Biochemist: The target is a bacterial protein containing a DUF4325 domain, and the binder is an antibody Fv. What is the site like?

Structural biologist: It spans several helices and neighbouring loops, mixing charged side chains with hydrophobic ones. Structures and outcomes here are computed rather than measured, with each swap's effect inferred from how favorable the predicted interface looks.

Biochemist: These are the sequences, numbered sequentially along each chain.

Target: MDEVKKSVYQIVGNPVCVEADDGMKVYAVLKEFLDHNQTVSLSFLNVEMLTSAFLNTAIGLLYKDYPEEIIKRYVKLEDMQPTDAELLKRVVNTAKLYYKDPERMKKSVKAILGEE

Starting design: VH: QVQLVQSGAEVKKPGASVKVSCKASGYTFTIYSIHWVRQAPGQGLEWMGTILPMVGIANYAQKFQGRVSMTRDTSTSTVYMELSSLRYEDTAVYYCARRRDRNYYDKNPYSGLSLAYWGQGTLVTVSS VL: QSVLTQPASVSGSPGQSITISCTGTSSDVEYLDGVSWYQQHPGKAPKLMIYEVSKRPSGVSSRFSGSKSGNTASLTISGLQAEDEADYYCFSRVGPTELVFGGGTKLTVL

Predicted structure:
């Protein structure tokens, strides 16, 4: 069965993908495929600029709502420039740590060395 | 111009839920995220989360994850914030606020995170 | 996971300049490029005074200015006036998807 392909450029409507709200548009598309156990190939062709703010919501936020093995099974990424791919690796690694135990992490910053 | 009009004050018992509405006008409702911010009496501002009405996706502050739900109705240009399992410390004024107008020439990745337009606030009192 | 630390209060006399700080962690340096500042008078909704560190919305007095150095953002009010007496909050991203207000600073004009 052929993979369904989706274009970041077309989802966002702009080659400059910098804001979290643009990332939310991409997240919504990916969520639809994940919720229906369907594979999607997301292409970064014609994207001229990416930021961590965009990627944190487009991709990183998936790690809040889905197990990693489910994300890796159904979401395929294509046509990323090497520098953008490195940025995405950092975003994903941070998201995995951040969402693994967000209440423990929050407590560690505020409670253990401050006031408890 | 841009207006955010919130529902009226509410009194709730501990353990109940409250749903506050925020009706938007004067702009294209779907393309700007709306944030919810609360303020307990004599306390500071506390960010609760945001929703992008175009897609109905919300991002919640970690503190409220599991107790808060943000939704919208595009036909009425209205967003909703529902807080469940209410406690006495949830007594607060709840605000909706819309992000600043988008400037496509501004490449600051965080430019859309400032809150330019605010509703009048909704007092929610949790008491026995 | 981060908090934004503001002094609990500051005071000044009419005509003076005052500065309110907003300090994050070392991981917040880039995030603070989006910092915004809000003024709140008692019983009123907050008002946006500064966005993106140093930009001023239309209608906000040029007596209000903003800056940032490393992980500390600052709001400066010059030519202090009685109506400047209010609470002031900074607001910024502090994690991948987390936004936070600073604890707030009460400005008293003596």
């Amino acid at each position: 069965m052929d993979e369904v392909k989706k274009s970041v450029y077309q989802i966002v409507g702009n080659p400059v993908c910098v804001e979290a709200d643009d990332g939310m548009k991409v997240y919504a598309v990916l969520k639809e495929f994940l919720d229906h156990n369907q594979t999607v190939s997301l292409s970064f062709l014609n994207v001229e600029m990416l930021t961590s703010a965009f990627l944190n919501t487009a991709i990183g936020l998936l790690y809040k709502d889905y197990p990693e093995e489910i994300i890796k099974r159904y979401v395929k990424l294509e046509d990323m420039q090497p520098t953008d791919a490195e940025l995405l690796k950092r975003v994903v690694n941070t998201a995995k740590l951040y969402y693994k135990d967000p209440e423990r992490m929050k407590k560690s910053v505020k409670a253990i060395l401050g006031e408890e | 111009q841009v207006q955010l009009v919130q529902s009226g004050a509410e009194v709730k018992k501990p353990g109940a839920s409250v749903k506050v509405s925020c009706k938007a006008s004067g702009y294209t409702f779907t393309i700007y995220s709306i944030h919810w911010v609360r303020q307990a009496p004599g306390q500071g501002l506390e960010w609760m989360g945001t929703i992008l009405p175009m897609v109905g996706i919300a991002n919640y502050a970690q503190k409220f994850q599991g107790r808060v739900s943000m939704t919208r109705d595009t036909s009425t240009s209205t967003v909703y914030m529902e807080l469940s399992s209410l406690r006495y410390e949830d007594t607060a004024v709840y605000y909706c606020a819309r992000r600043r107008d988008r400037n496509y020439y501004d490449k600051n990745p965080y430019s859309g995170l400032s809150l330019a337009y605010w509703g009048q606030g909704t007092l929610v009192t949790v008491s026995s | 996971q981060s908090v934004l630390t503001q002094p609990a209060s500051v005071s000044g006399s009419p005509g003076q300049s005052i500065t309110i700080s907003c300090t994050g962690t070392s991981s917040d340096v880039e995030y603070l490029d989006g910092v915004s500042w809000y003024q709140q008078h008692p019983g009123k909704a907050p008002k946006l005074m500064i966005y993106e560190v140093s930009k001023r919305p239309s209608g906000v007095s040029s007596r209000f200015s903003g800056s940032k150095s490393g992980n500390t953002a600052s709001l400066t009010i010059s030519g202090l006036q009685a109506e400047d007496e209010a609470d002031y909050y900074c607001f910024s991203r502090v994690g991948p998807t987390e936004l936070v207000f600073g604890g707030g600073t009460k400005l008293t004009v003596l």

The starting Fv is our working design. What does heavy S33D do?

Structural biologist: Heavy S33, in CDR-H1, hydrogen-bonds to target D21. The candidate comes out far behind in the prediction, with no reliable binding mode. Aspartate probably replaces a hydrogen-bond donor with a negative charge that D21 repels.

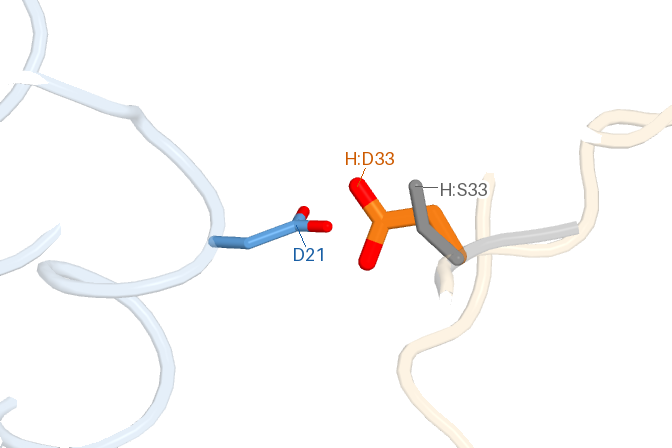
Heavy S33D overlaid on the earlier pose near target D21, with the old side chain gray, the new one orange and the target blue. In every panel, a dashed line is a polar contact in that particular model; only those that persist from model to model count as bonds in the text.

Biochemist: What about heavy G112S with light T97R?

Structural biologist: Heavy G112, in CDR-H3, grazes target E19, while light T97, in CDR-L3, hydrogen-bonds to target Y99. The pair lands far behind, and its placement is uncertain. Arginine may be too long to replace threonine, or serine may constrain the heavy loop; their effects cannot be separated.

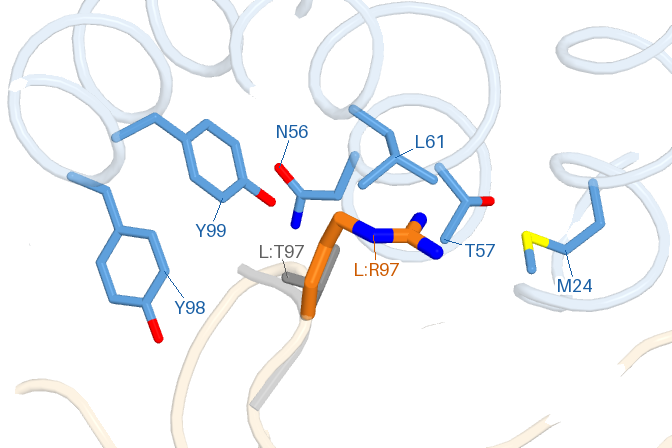
Light T97R overlaid on the earlier pose near target N56, Y98 and Y99.

Biochemist: And heavy N59G?

Structural biologist: Heavy N59, in CDR-H2, forms a hydrogen bond with target K64. The prediction puts this candidate far behind, without a dependable pose. Glycine cannot make that side-chain bond, and its flexibility may also loosen the region.

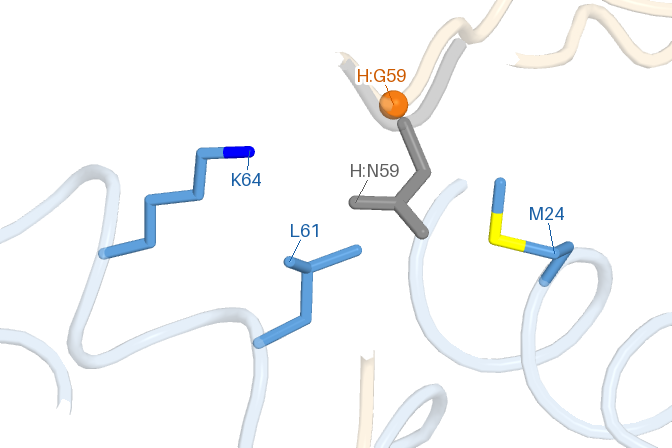
Heavy N59G overlaid on the earlier pose near target M24, L61 and K64.

Biochemist: How does heavy L52R fare?

Structural biologist: Heavy L52, also in CDR-H2, rests against target D21. This one falls far behind, and no convincing complex emerges. Although arginine could pair with aspartate, it probably fits poorly here, and target K25 is close enough to repel it.

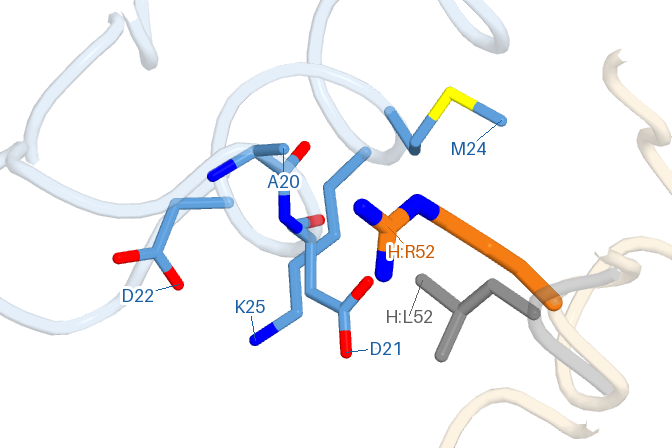
Heavy L52R overlaid on the earlier pose near target D21, M24 and K25.

Biochemist: What happens with heavy I57R?

Structural biologist: Heavy I57 nestles against target M24, Y27 and A28. The swap comes out far behind in the prediction, leaving the docking unresolved. Those residues make a largely hydrophobic helical patch, which likely suits isoleucine better than a long, charged side chain.

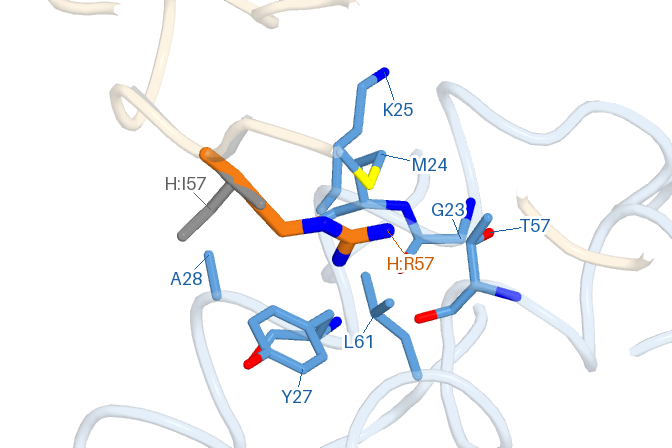
Heavy I57R overlaid on the earlier pose near target M24, Y27 and A28.

Biochemist: Take heavy Y110Q with light P96D.

Structural biologist: Heavy Y110, in CDR-H3, leans on target A53, and light P96, in CDR-L3, sits against target N56 and Y98. Together the swaps finish far behind, with no trustworthy arrangement. Trading a rigid, nonpolar proline for a charge could disrupt the light loop's fit, but the glutamine may contribute too.

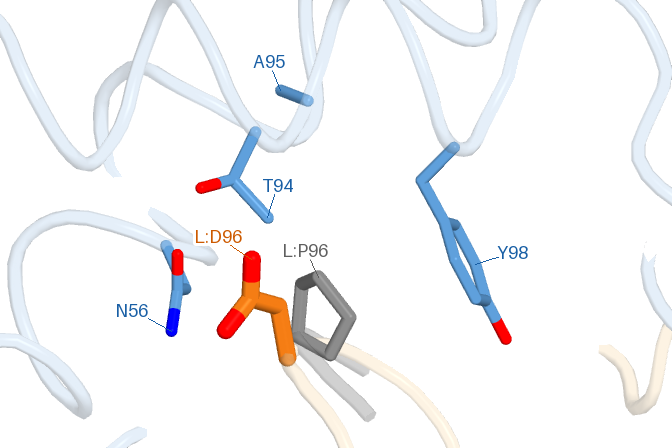
Light P96D overlaid on the earlier pose near target N56, T94 and Y98.

Biochemist: What does light R93Y do?

Structural biologist: Light R93, in CDR-L3, only brushes target A20. The candidate ends far behind and cannot be placed with confidence. So faint a contact does not explain the loss. The starting Fv remains the working design.

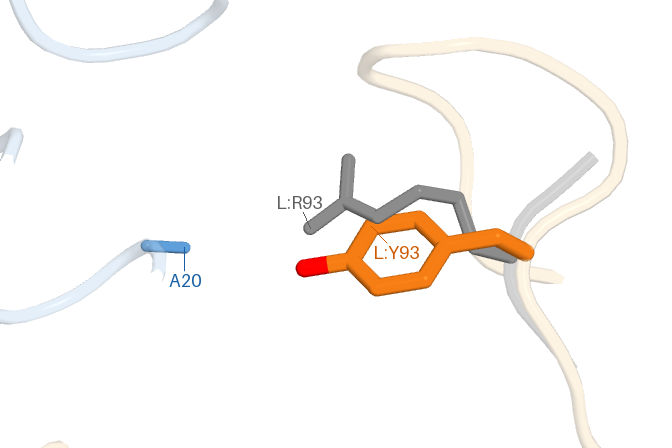
Light R93Y overlaid on the earlier pose near target A20.

Biochemist: And heavy Y110G?

Structural biologist: This removes the ring lying against target A53. It comes out ahead in the prediction and becomes the working design. Glycine makes no consistent target contact, but the Fv shifts: light P96 gains packing against target T94, while heavy Q62 loses its hydrogen bond to target Y98. Less bulk or a more flexible backbone may let the loops settle better.

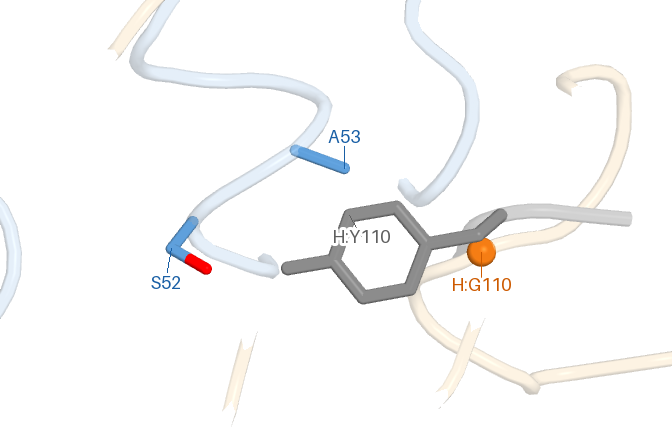
Heavy Y110G beside target S52 and A53.

Biochemist: How about heavy N108Y with light G95F?

Structural biologist: Heavy N108, in CDR-H3, skims target V18, and light G95, in CDR-L3, is just within reach of target Y98. Against the updated working design, the pair falls far behind and lacks a credible pose. Either new ring could crowd the interface, and this candidate alone cannot say which.

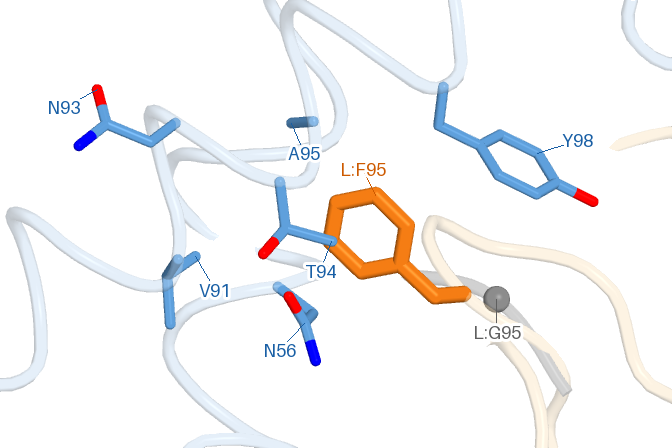
Light G95F overlaid on the earlier pose near target N56, T94 and Y98.

Biochemist: What about light E98L?

Structural biologist: Light E98, in CDR-L3, lies against target Y98. The candidate comes out about level, so the working design stays. Leucine keeps that contact, suggesting the charge is dispensable. As the pose moves, heavy R99 and R102 gain packing around target V18, E19 and D21, but heavy N59 and Y60 lose their hydrogen bonds to target K64. The gains and losses may cancel.

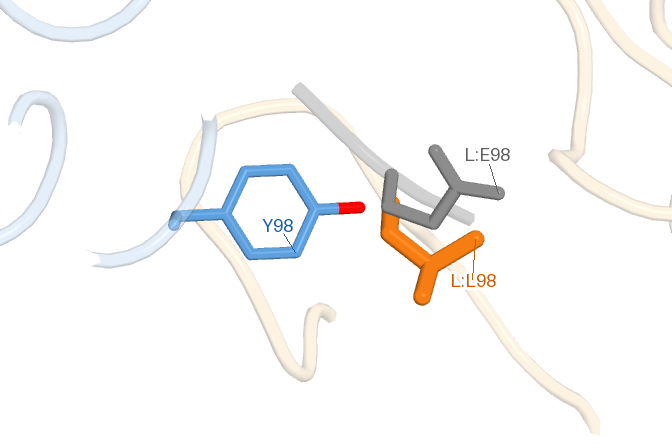
Light E98L beside target Y98.

Biochemist: And heavy Y32R with heavy G112L?

Structural biologist: Heavy Y32, in CDR-H1, has marginal contact with target D21, as heavy G112 does with target E19. The prediction leaves the pair far behind, with no clear docking position. Leucine may not fit where glycine sits, though the arginine could also be responsible.

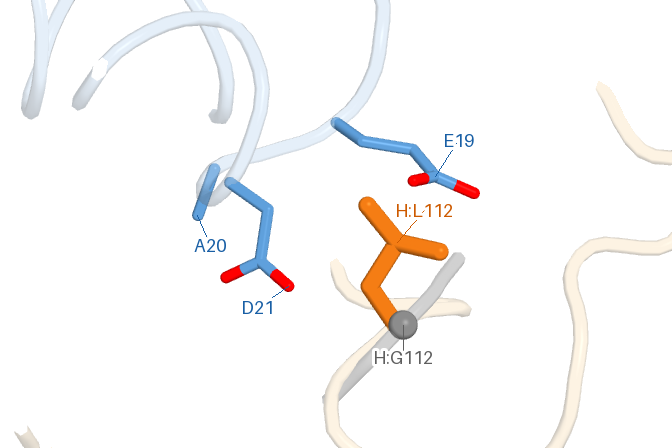
Heavy G112L overlaid on the earlier pose near target E19, A20 and D21.

Biochemist: What does light G95F do by itself?

Structural biologist: Light G95 makes only that glancing contact with target Y98. This candidate comes out far ahead and is carried forward. The phenylalanine settles against target T94, plausibly covering surface that glycine leaves open. The pose shifts too: heavy L52 meets target K25, while heavy R102 escapes the like charge of K25 and hydrogen-bonds to the backbone of target V16. Heavy Y60 gives up its backbone bond to target K64. The earlier paired loss therefore points to heavy N108Y, alone or in combination with this ring.

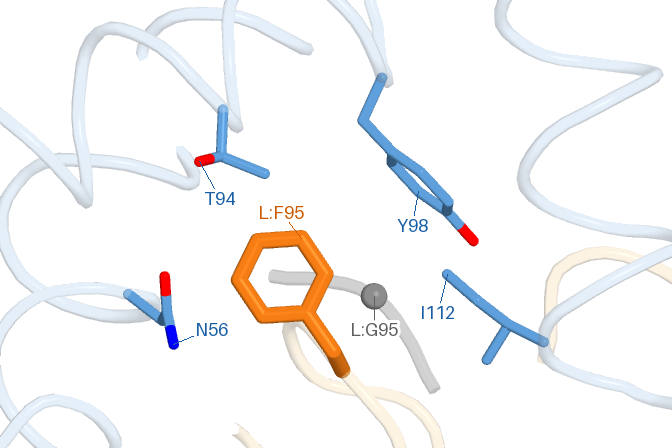
Light G95F beside target N56, T94 and Y98.

Biochemist: How does heavy Y32N/M54Q fare?

Structural biologist: Heavy Y32 now has no lasting target contact, and heavy M54, in CDR-H2, rests on target K25. The pair comes out ahead, and both swaps join the working design. Asparagine makes no stable contact either, and glutamine only grazes K25. Heavy S111 gains packing against target E19, while heavy S33 loses a backbone bond to target D21. These contacts do not clearly explain the gain, and neither swap can take sole credit.

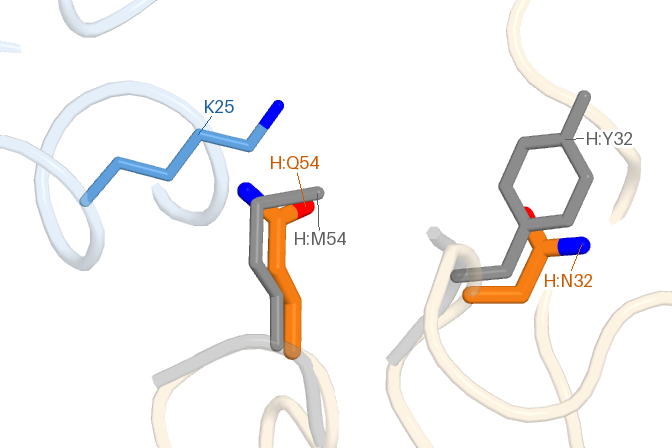
Heavy Y32N/M54Q with target K25.

Biochemist: And heavy G112K with light R93Y?

Structural biologist: Heavy G112 still brushes target E19, and light R93 now hydrogen-bonds to target S52. In the prediction, this candidate drops far behind. Lysine scarcely reaches E19, while tyrosine meets target A53 and hydrogen-bonds to target N56. However, heavy K107 and P109 lose their packing against target M49 and T51, and heavy S111 loses its bond to E19. Disturbing CDR-H3 may outweigh the new contacts, even a salt bridge from heavy K107 to target E48. Neither swap is isolated here, though light R93Y also falls behind alone in the starting Fv.

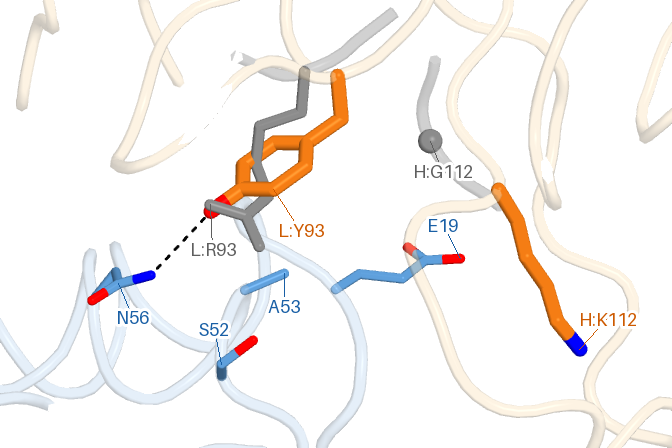
Light R93Y and heavy G112K with target E19, S52, A53 and N56.

Biochemist: Which design is best overall?

Structural biologist: The one carrying heavy Y32N/M54Q/Y110G and light G95F. It comes out far ahead of the start, with a confidently predicted interface.

Final design: VH: QVQLVQSGAEVKKPGASVKVSCKASGYTFTINSIHWVRQAPGQGLEWMGTILPQVGIANYAQKFQGRVSMTRDTSTSTVYMELSSLRYEDTAVYYCARRRDRNYYDKNPGSGLSLAYWGQGTLVTVSS VL: QSVLTQPASVSGSPGQSITISCTGTSSDVEYLDGVSWYQQHPGKAPKLMIYEVSKRPSGVSSRFSGSKSGNTASLTISGLQAEDEADYYCFSRVFPTELVFGGGTKLTVL

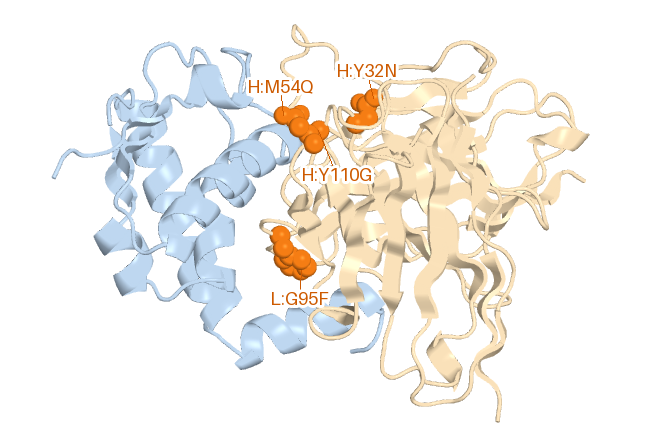
The final complex, with the target pale blue, the binder pale orange and side chains differing from the start as orange spheres.

Biochemist: What does this target want from a binder?

Structural biologist: The predictions favor positive and hydrogen-bonding groups around target E19, D21 and D22, supplied by heavy R99, R102, S33 and S111. They favor nonpolar side chains at heavy L52, V55 and I57 against the helix bearing target M24, Y27 and A28. Around target N56, T94, Y98 and Y99, they favor an aromatic ring at light 95, which ends up against Y98, alongside light P96 and the hydrogen-bonding light T97. Glycine is preferred to tyrosine at heavy 110.

They disfavor an acid at heavy 33, arginine at heavy 52 or 57, glycine at heavy 59 and tyrosine at light 93. Enlarging heavy G112 or N108, or putting a charge on light 96 or 97, also looks risky, although those swaps appear only in pairs.